The starting design is a 68-residue minibinder with a short strand, two helices and a proline-rich tail. It sits against the strands of a bacterial AraC-type arabinose-binding/dimerisation domain-containing protein.

Target: MPVVQHINDETRPDGCTATAAGSFGVSTDAGRFDCHFHDYAEYWLIHQGKAKVMSEGQHYYVQPGDIVCTKAGDEHDVVEVYEDLEAFYLEEGGPPDARRGHLHLSEEKAAGHPVPALPVPDDFPQR

Starting design: GNQHVELTPEQAQELIDRIVEIAQQFLRDAEDADDEEYERRFEEYIDRLVELFEDFFRRHGRFDPNPP

Backbone model:
């Protein structure tokens, strides 16, 4: 899992490349999500809850402090939710004048899906 | 939930700098922490991130029904 390391005034990278920031959540009460991709990179900073996500075809358990990193063209999804999920996001390299939203490989994915609410699995990482 | 901000270059730099600052403070606070203290410091870190983003969204955000 990528870790953002130290940045200070003397070592600050040339120009910040982030183009948007926001928030989203998936409730354990009838949450929905759509498996999608973007034509830009995106990072989810998980700050509340527990879930299983998919990114780049791999599944990950996530909890506060985790960052989900997706490159342009990589599908991502929330596949199961165990505790109400809340995340902030950052986007990088998107169009300067518009957010293009979700791109889908099929109409079925575009319709979205319920996110099953289940008990925290026995193999969920303990911190 | 479901906030979105199109960032100016200045806003992006400020937000990233503040995230890094908060993360660096956590790393310092947790350096030699036992499990109980580490957990407290981690919760403080998450709280500071939430405060940063929520304040930012209050000033600049809009509702976006299409989550990322």
């Amino acid at each position: 899992m990528p870790v953002v390391q130290h940045i200070n005034d003397e070592t600050r990278p040339d120009g910040c490349t982030a183009t948007a920031a926001g928030s989203f959540g998936v409730s354990t009460d009838a949450g929905r999500f759509d498996c999608h991709f973007h034509d830009y990179a995106e990072y989810w900073l998980i700050h509340q809850g527990k879930a299983k996500v998919m990114s780049e075809g791999q599944h990950y358990y996530v909890q506060p402090g985790d960052i989900v990193c997706t490159k342009a063209g990589d599908e991502h999804d929330v596949v199961e939710v165990y505790e109400d999920l809340e995340a902030f996001y950052l986007e990088e390299g998107g169009p300067p004048d518009a957010r293009r939203g979700h791109l889908h490989l099929s109409e079925e994915k575009a319709a979205g899906h319920p996110v099953p609410a289940l008990p925290v699995p026995d193999d969920f990482p303990q911190r | 939930g479901n906030q979105h901000v199109e960032l100016t270059p200045e806003q992006a730099q400020e937000l990233i700098d503040r995230i890094v600052e908060i993360a660096q403070q956590f790393l310092r606070d947790a350096e030699d922490a036992d499990d109980e203290e580490y957990e407290r410091r981690f919760e403080e870190y998450i709280d500071r991130l939430v405060e940063l983003f929520e304040d930012f969204f209050r000033r600049h955000g809009r509702f976006d029904p299409n989550p990322p």

The binder's strand pairs, backbone to backbone, with target Thr19, Ala21 and Ser23. Its first helix lies by target Arg12, Cys16 and Ala18, while its second covers target Leu45, His47, Pro64 and Phe88. The tail reaches target Phe24, Arg99 and His102.

All structures here, and all verdicts on binding, come from computation rather than measurement. Each step edits the incumbent, the best binder so far, and is compared with it.

Q: Does Phe57 to Ala make the binder stick better?

A: No, predicted binding gets worse. Phe57, on the second helix, rests against target Gly22, Ser23 and Phe88, and the alanine variant cannot be placed reliably. A lone methyl group is probably too small to cover this patch.

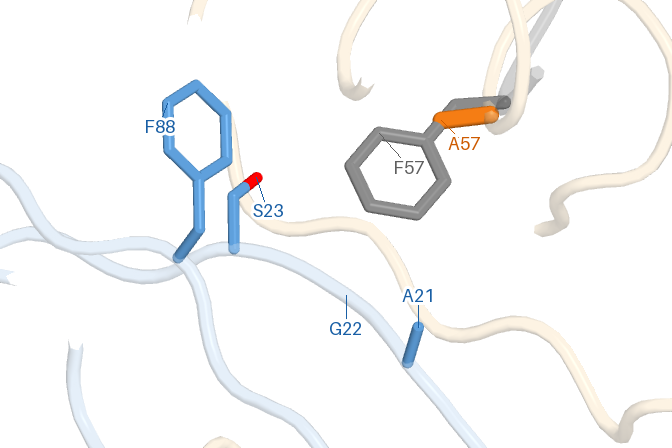
Phe57 to Ala near target Gly22, Ser23 and Phe88, with the old side chain gray, the new one orange and target residues blue. Each close-up shows one of several predicted models, with close polar atoms joined by dashes; the discussion ignores those that don't recur across predictions.

Q: What's the verdict on Asp64 to Glu?

A: Indifferent: predicted binding hardly changes, and the incumbent stays. Asp64, in the tail, forms a salt bridge with target Arg99. The longer glutamate finds no lasting partner, which suggests that the bridge contributes little.

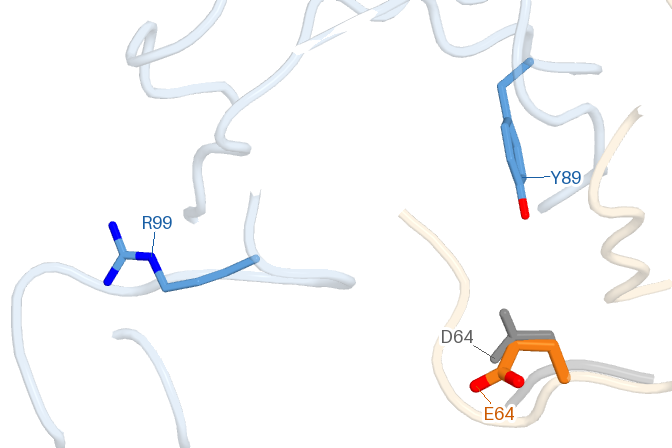
Asp64 to Glu near target Tyr89 and Arg99.

Q: Do Glu6 to Pro and Val20 to Ile together strengthen the binder's hold?

A: No, the predicted hold weakens. Glu6 in the strand brushes target Thr19, Ala20 and Arg99, while Val20 in the first helix grazes target Gln5 and Ile7. The variant has no dependable pose. Proline lacks a backbone NH and tends to distort strands, but either edit could be responsible.

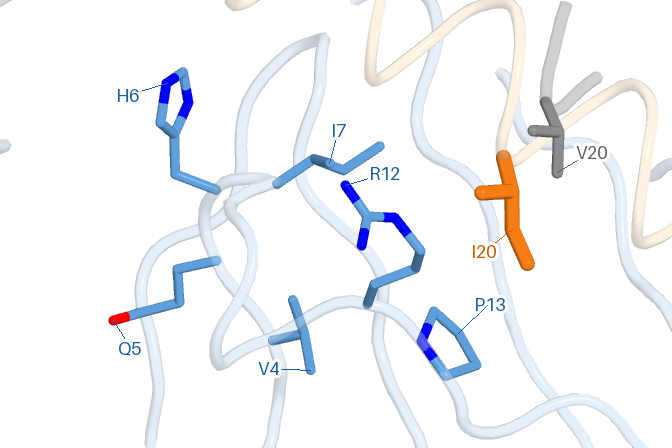
Val20 to Ile near target Gln5, Ile7 and Arg12.

Q: Does the Val5 to Thr variant bind more or less avidly than the incumbent?

A: Less avidly, by prediction. Val5 makes a backbone hydrogen bond with target Ala21, and with threonine the binder's placement becomes uncertain. The two side chains have nearly the same shape, so the polar hydroxyl may be unwelcome here.

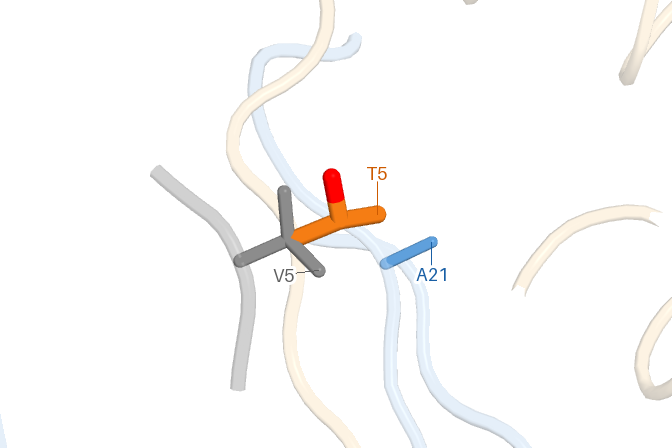
Val5 to Thr beside target Ala21.

Q: Does combining Gln3 to Met with Leu7 to Lys favour binding?

A: It is predicted to disfavour it. Gln3 hydrogen-bonds through its backbone to target Ser23 and Tyr89, while Leu7 lies across target Ala18 to Ala21. No convincing pose emerges for the variant. A charge replacing that hydrophobic cover is a plausible cause, though neither edit is tested alone.

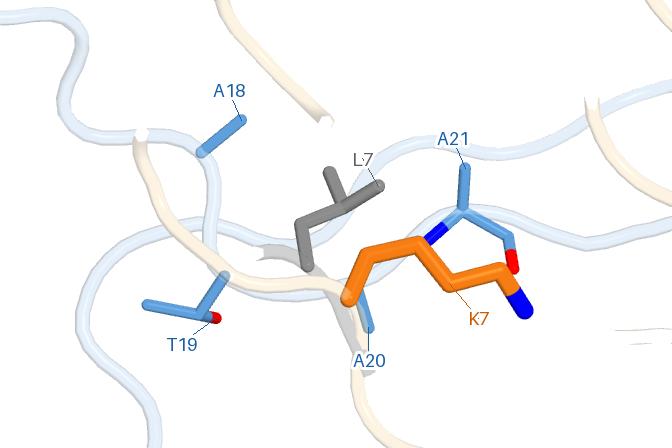
Leu7 to Lys by target Ala18 to Ala21, with the variant laid onto the earlier design's pose.

Q: How does Phe42 to Leu affect the favourability of binding?

A: It goes up in the prediction, and Leu42 joins the incumbent. Phe42, on the second helix, meets target Pro64, Gly65 and Arg127. Leucine keeps only Arg127, but binder Leu49 now settles against target Leu45 and Phe88. The smaller side chain may let the helix seat better farther along.

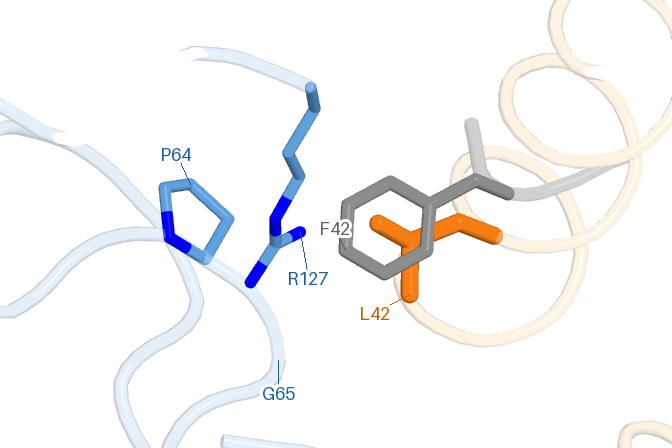
Phe42 to Leu near target Pro64, Gly65 and Arg127.

Q: Would Val5 to Trp with Val20 to Tyr make the binder stick better?

A: No, computed binding is worse. Trp5 keeps the backbone bond to target Ala21. Where Val20 only grazes target Arg12, tyrosine presses against it and hydrogen-bonds to target Asp9. However, binder Leu49 loses target Phe88, and binder Phe53 loses target Leu90. One or both large rings may be displacing the second helix.

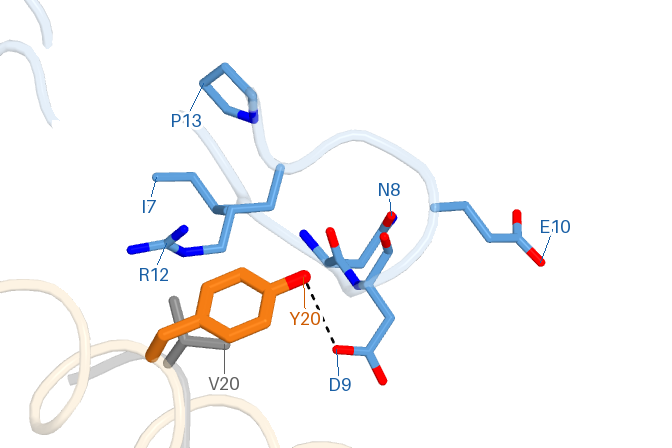
Val20 to Tyr near target Asp9 and Arg12.

Q: What's the verdict on Glu6 to Ala?

A: Unfavourable: weaker predicted binding. In this incumbent, Glu6 forms a salt bridge with target Arg100. Alanine merely skims target Thr19, Ala20 and Pro96, so the missing negative charge is a likely reason.

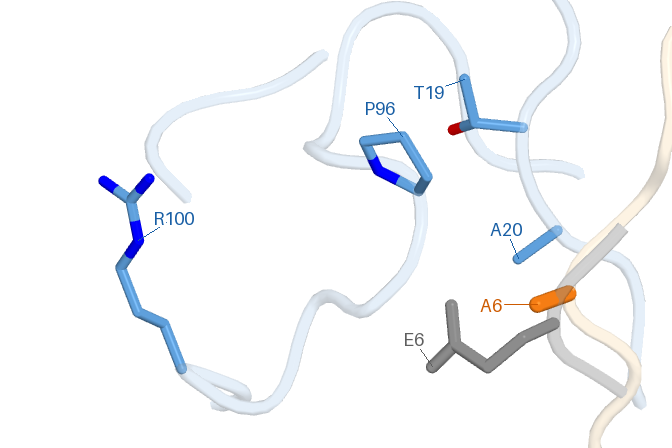
Glu6 to Ala near target Thr19, Ala20, Pro96 and Arg100.

Q: Do Tyr45 to Met and Phe53 to Trp strengthen the hold?

A: No, it is predicted to be far weaker. Both sit on the second helix, where Tyr45 has no steady target partner and Phe53 nestles against target Leu45, Phe88 and Leu90. The variant yields no trustworthy pose. Tryptophan could crowd that patch, but the two effects cannot be separated.

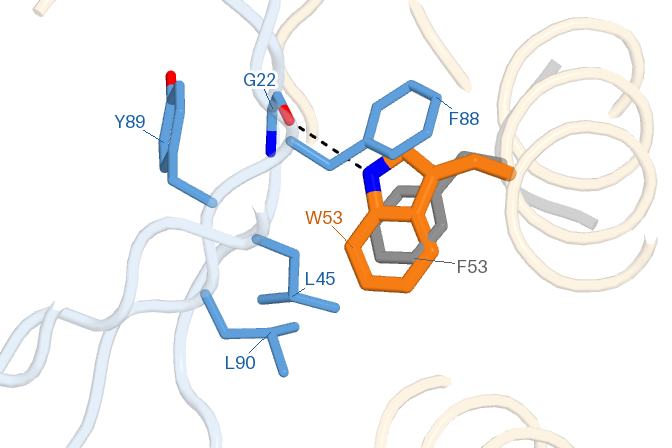
Phe53 to Trp near target Leu45, Phe88 and Leu90.

Q: Does Tyr45 to Gln give more or less avid binding?

A: Much less avid, as modelled. Tyr45 makes no regular contact with the target, yet replacing it leaves the pose unresolved. Contacts do not explain this, although the ring may support the binder's own fold. Losing it could also have mattered in the previous step.

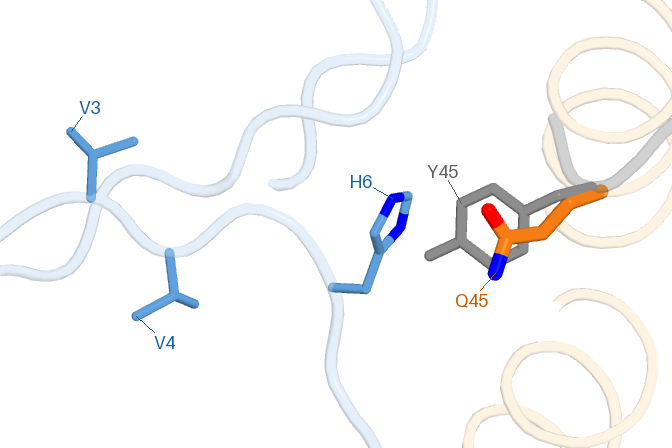
Tyr45 to Gln with target Val3, Val4 and His6.

Q: Does Gln13 to Asp plus Ile16 to Val favour binding?

A: The prediction favours it, and both first-helix edits are carried forward. Gln13 leans on target Cys16, whereas aspartate lightly touches both Cys16 and Arg12. Ile16 grazes target Leu90, and valine instead grazes Cys16 and Ala18. An acid near the arginine might help, but these faint contacts explain little, and neither edit can claim the gain alone.

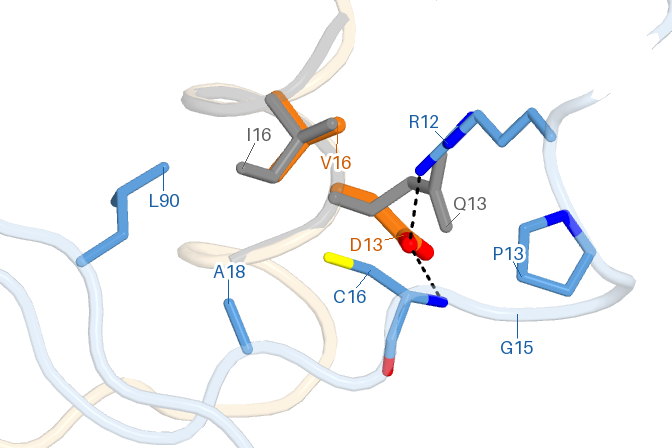
Gln13 to Asp and Ile16 to Val near target Arg12, Cys16, Ala18 and Leu90.

Q: How does Leu49 to Phe affect the favourability of binding?

A: It drops sharply in the calculation. Leu49 fits against target Leu45 and Phe88, and with phenylalanine no reliable arrangement is found. The space probably cannot take a larger, rigid ring.

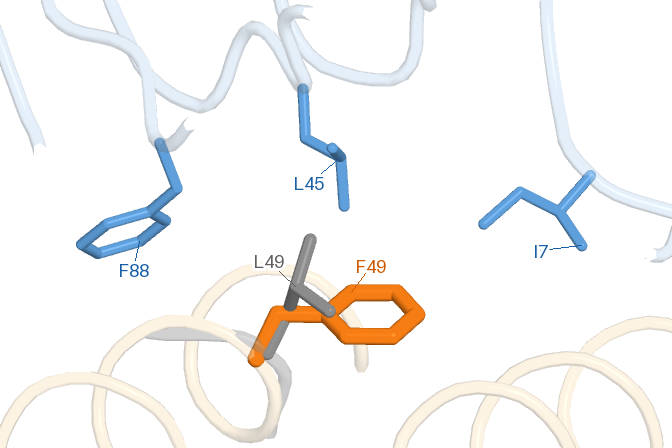
Leu49 to Phe near target Ile7, Leu45 and Phe88.

Q: Does Phe53 to Gln help the binder stick?

A: No, predicted binding is far worse. Phe53 lies against target Phe88, and the glutamine variant has no well-defined pose. A polar amide is presumably a poor substitute for the ring on this hydrophobic surface.

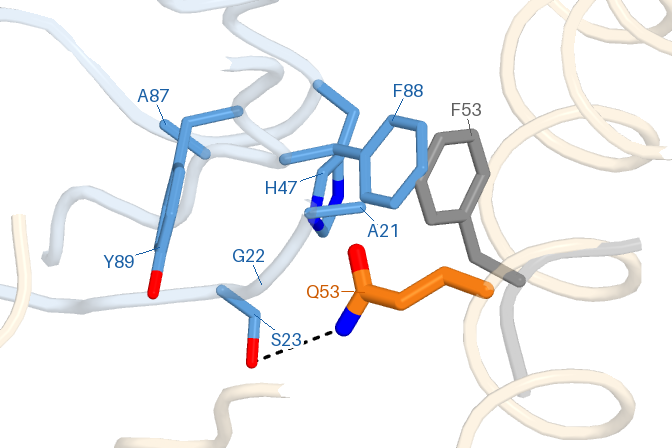
Phe53 to Gln near target Gly22, His47 and Phe88.

Q: What's the verdict on Asn2 to Leu?

A: Strongly unfavourable for predicted binding. Asn2, just before the strand, brushes target Ser23, Phe24 and Gly25, and leucine still brushes Ser23 and Phe24. The losses appear in the tail, where Pro67 gives up its backbone bond to target His102 and Pro68 leaves target Glu42. Both ends of the binder lie near target Phe24, so changing one may unsettle the other.

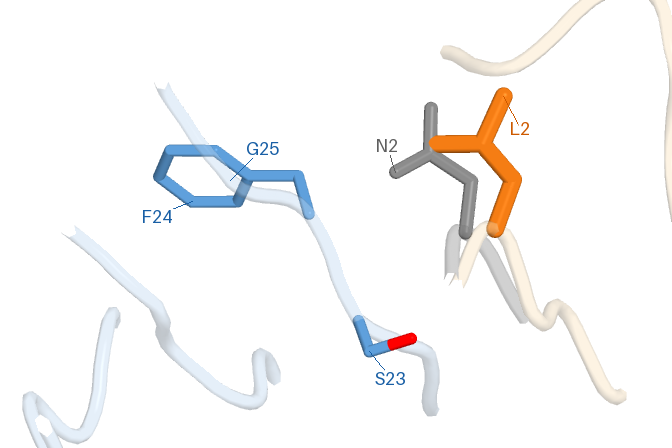
Asn2 to Leu beside target Ser23, Phe24 and Gly25.

Q: Does Glu39 to Lys strengthen the hold?

A: No, the computed hold is much weaker. Glu39, on the second helix, rests against target Arg127. Lysine has no stable partner, and binder Leu42 loses that arginine too. Repulsion between the positive charges is the likely cause.

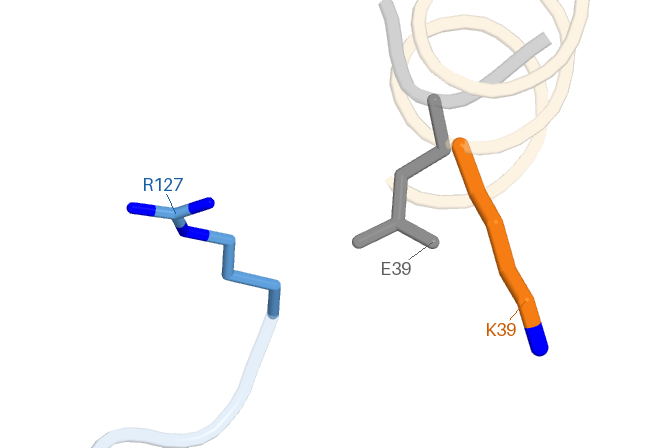
Glu39 to Lys near target Arg127.

Q: Does the Phe57 to Leu variant bind more or less avidly?

A: Far more avidly, by prediction, and it becomes the incumbent. Leucine keeps the ring's contacts with target Gly22 and Phe88 but releases Ser23, which now pairs with the backbone of binder Asn2. Binder Val5 gains packing against target Ala21. In the tail, Pro67 gains packing against target His102 as Pro68 loses a backbone bond to it. Leucine seems to supply the bulk that alanine lacks while leaving the strand more room than phenylalanine does.

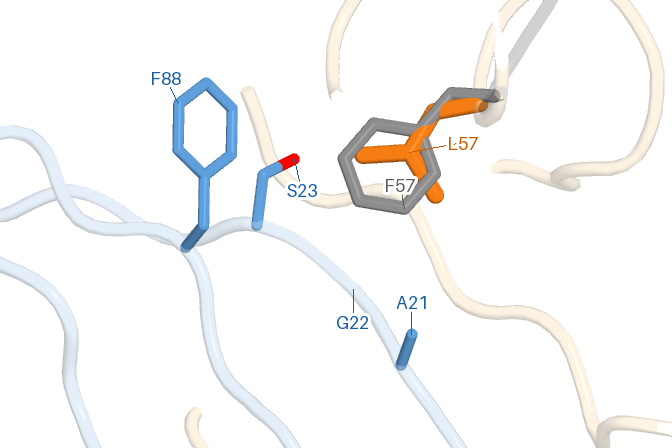
Phe57 to Leu near target Ala21, Gly22, Ser23 and Phe88.

Q: Do Gln3 to Tyr and Ala23 to Ile together favour binding?

A: They are predicted to disfavour it strongly. Tyr3 keeps glutamine's backbone bonds to target Ser23 and adds one to Tyr89. Binder position 23, in the first helix, has no steady target contact before or after. Elsewhere, binder Gly1 bonds to target Ser23 while Asn2 lets go of it, and binder Leu49 loses target Phe88. This step cannot say which edit is responsible.

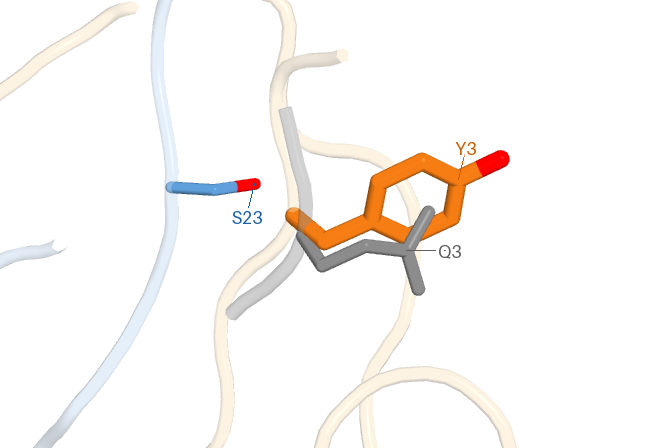
Gln3 to Tyr beside target Ser23.

Q: How does Glu6 to Asp affect the favourability of binding?

A: It is essentially unaffected in the prediction, so Glu6 stays. Both acids skim target Thr19 and Ala20, with glutamate also brushing Arg99 and aspartate Arg100. Binder Val5 and Leu49 lose some packing without a clear penalty. Given the alanine result, charge appears to matter more than length here.

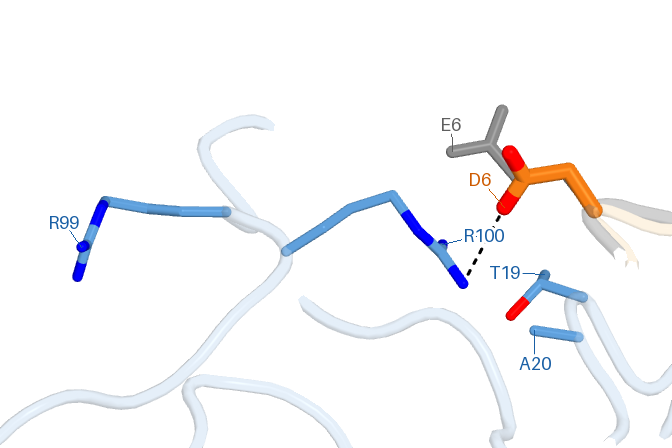
Glu6 to Asp near target Thr19, Ala20, Arg99 and Arg100.

Q: Does Ala23 to Ile alone make the binder stick better?

A: No, predicted binding is much worse. Alanine has no lasting target contact and isoleucine only grazes target Ile67, yet binder Pro67 loses its packing against target Phe33 and His102. Local contacts do not explain this, though added bulk may disturb the helices. This edit could account for the earlier loss alongside Gln3 to Tyr, whose own effect remains unknown.

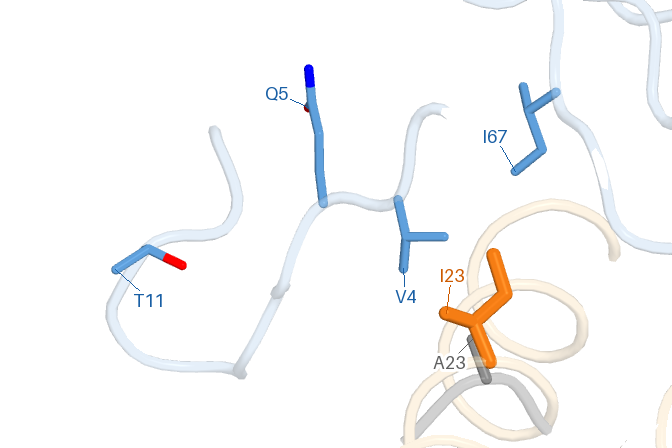
Ala23 to Ile with target Val4, Gln5, Thr11 and Ile67.

The best design overall carries Gln13 to Asp, Ile16 to Val, Phe42 to Leu and Phe57 to Leu. It has a confidently modelled interface and is predicted to bind far better than the start.

Final design: GNQHVELTPEQADELVDRIVEIAQQFLRDAEDADDEEYERRLEEYIDRLVELFEDFLRRHGRFDPNPP

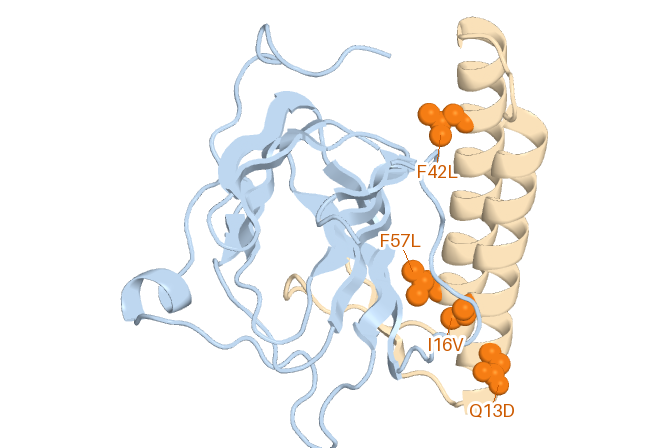
The whole final complex, with the target pale blue, the binder pale orange and side chains that differ from the start as orange spheres.

For this target, the predictions favour a binder strand paired with target Thr19, Ala21 and Ser23, keeping Asn2, Val5, Leu7 and an acid at position 6. They favour a closely fitted hydrophobic face over target Leu45, His47 and Phe88, built from binder Ile46, Leu49, Val50, Phe53 and Leu57. Leucine is preferred to phenylalanine at binder positions 42, 49 and 57, while the ring is worth keeping at 53.

Around that core, the models favour binder Glu39 beside target Arg127, and the Asp13 and Val16 pair near target Arg12 and Cys16. The tail's Pro67 and Pro68 should stay seated by target Phe24, Phe33 and His102, whereas the Asp64 salt bridge looks dispensable.

The predictions argue against a positive charge at binder position 39, polar replacements at 5 or 53, a leucine at 2, and shrinking 57 to alanine. They also favour keeping Tyr45 and the small Ala23, which matter despite having no steady contact with the target.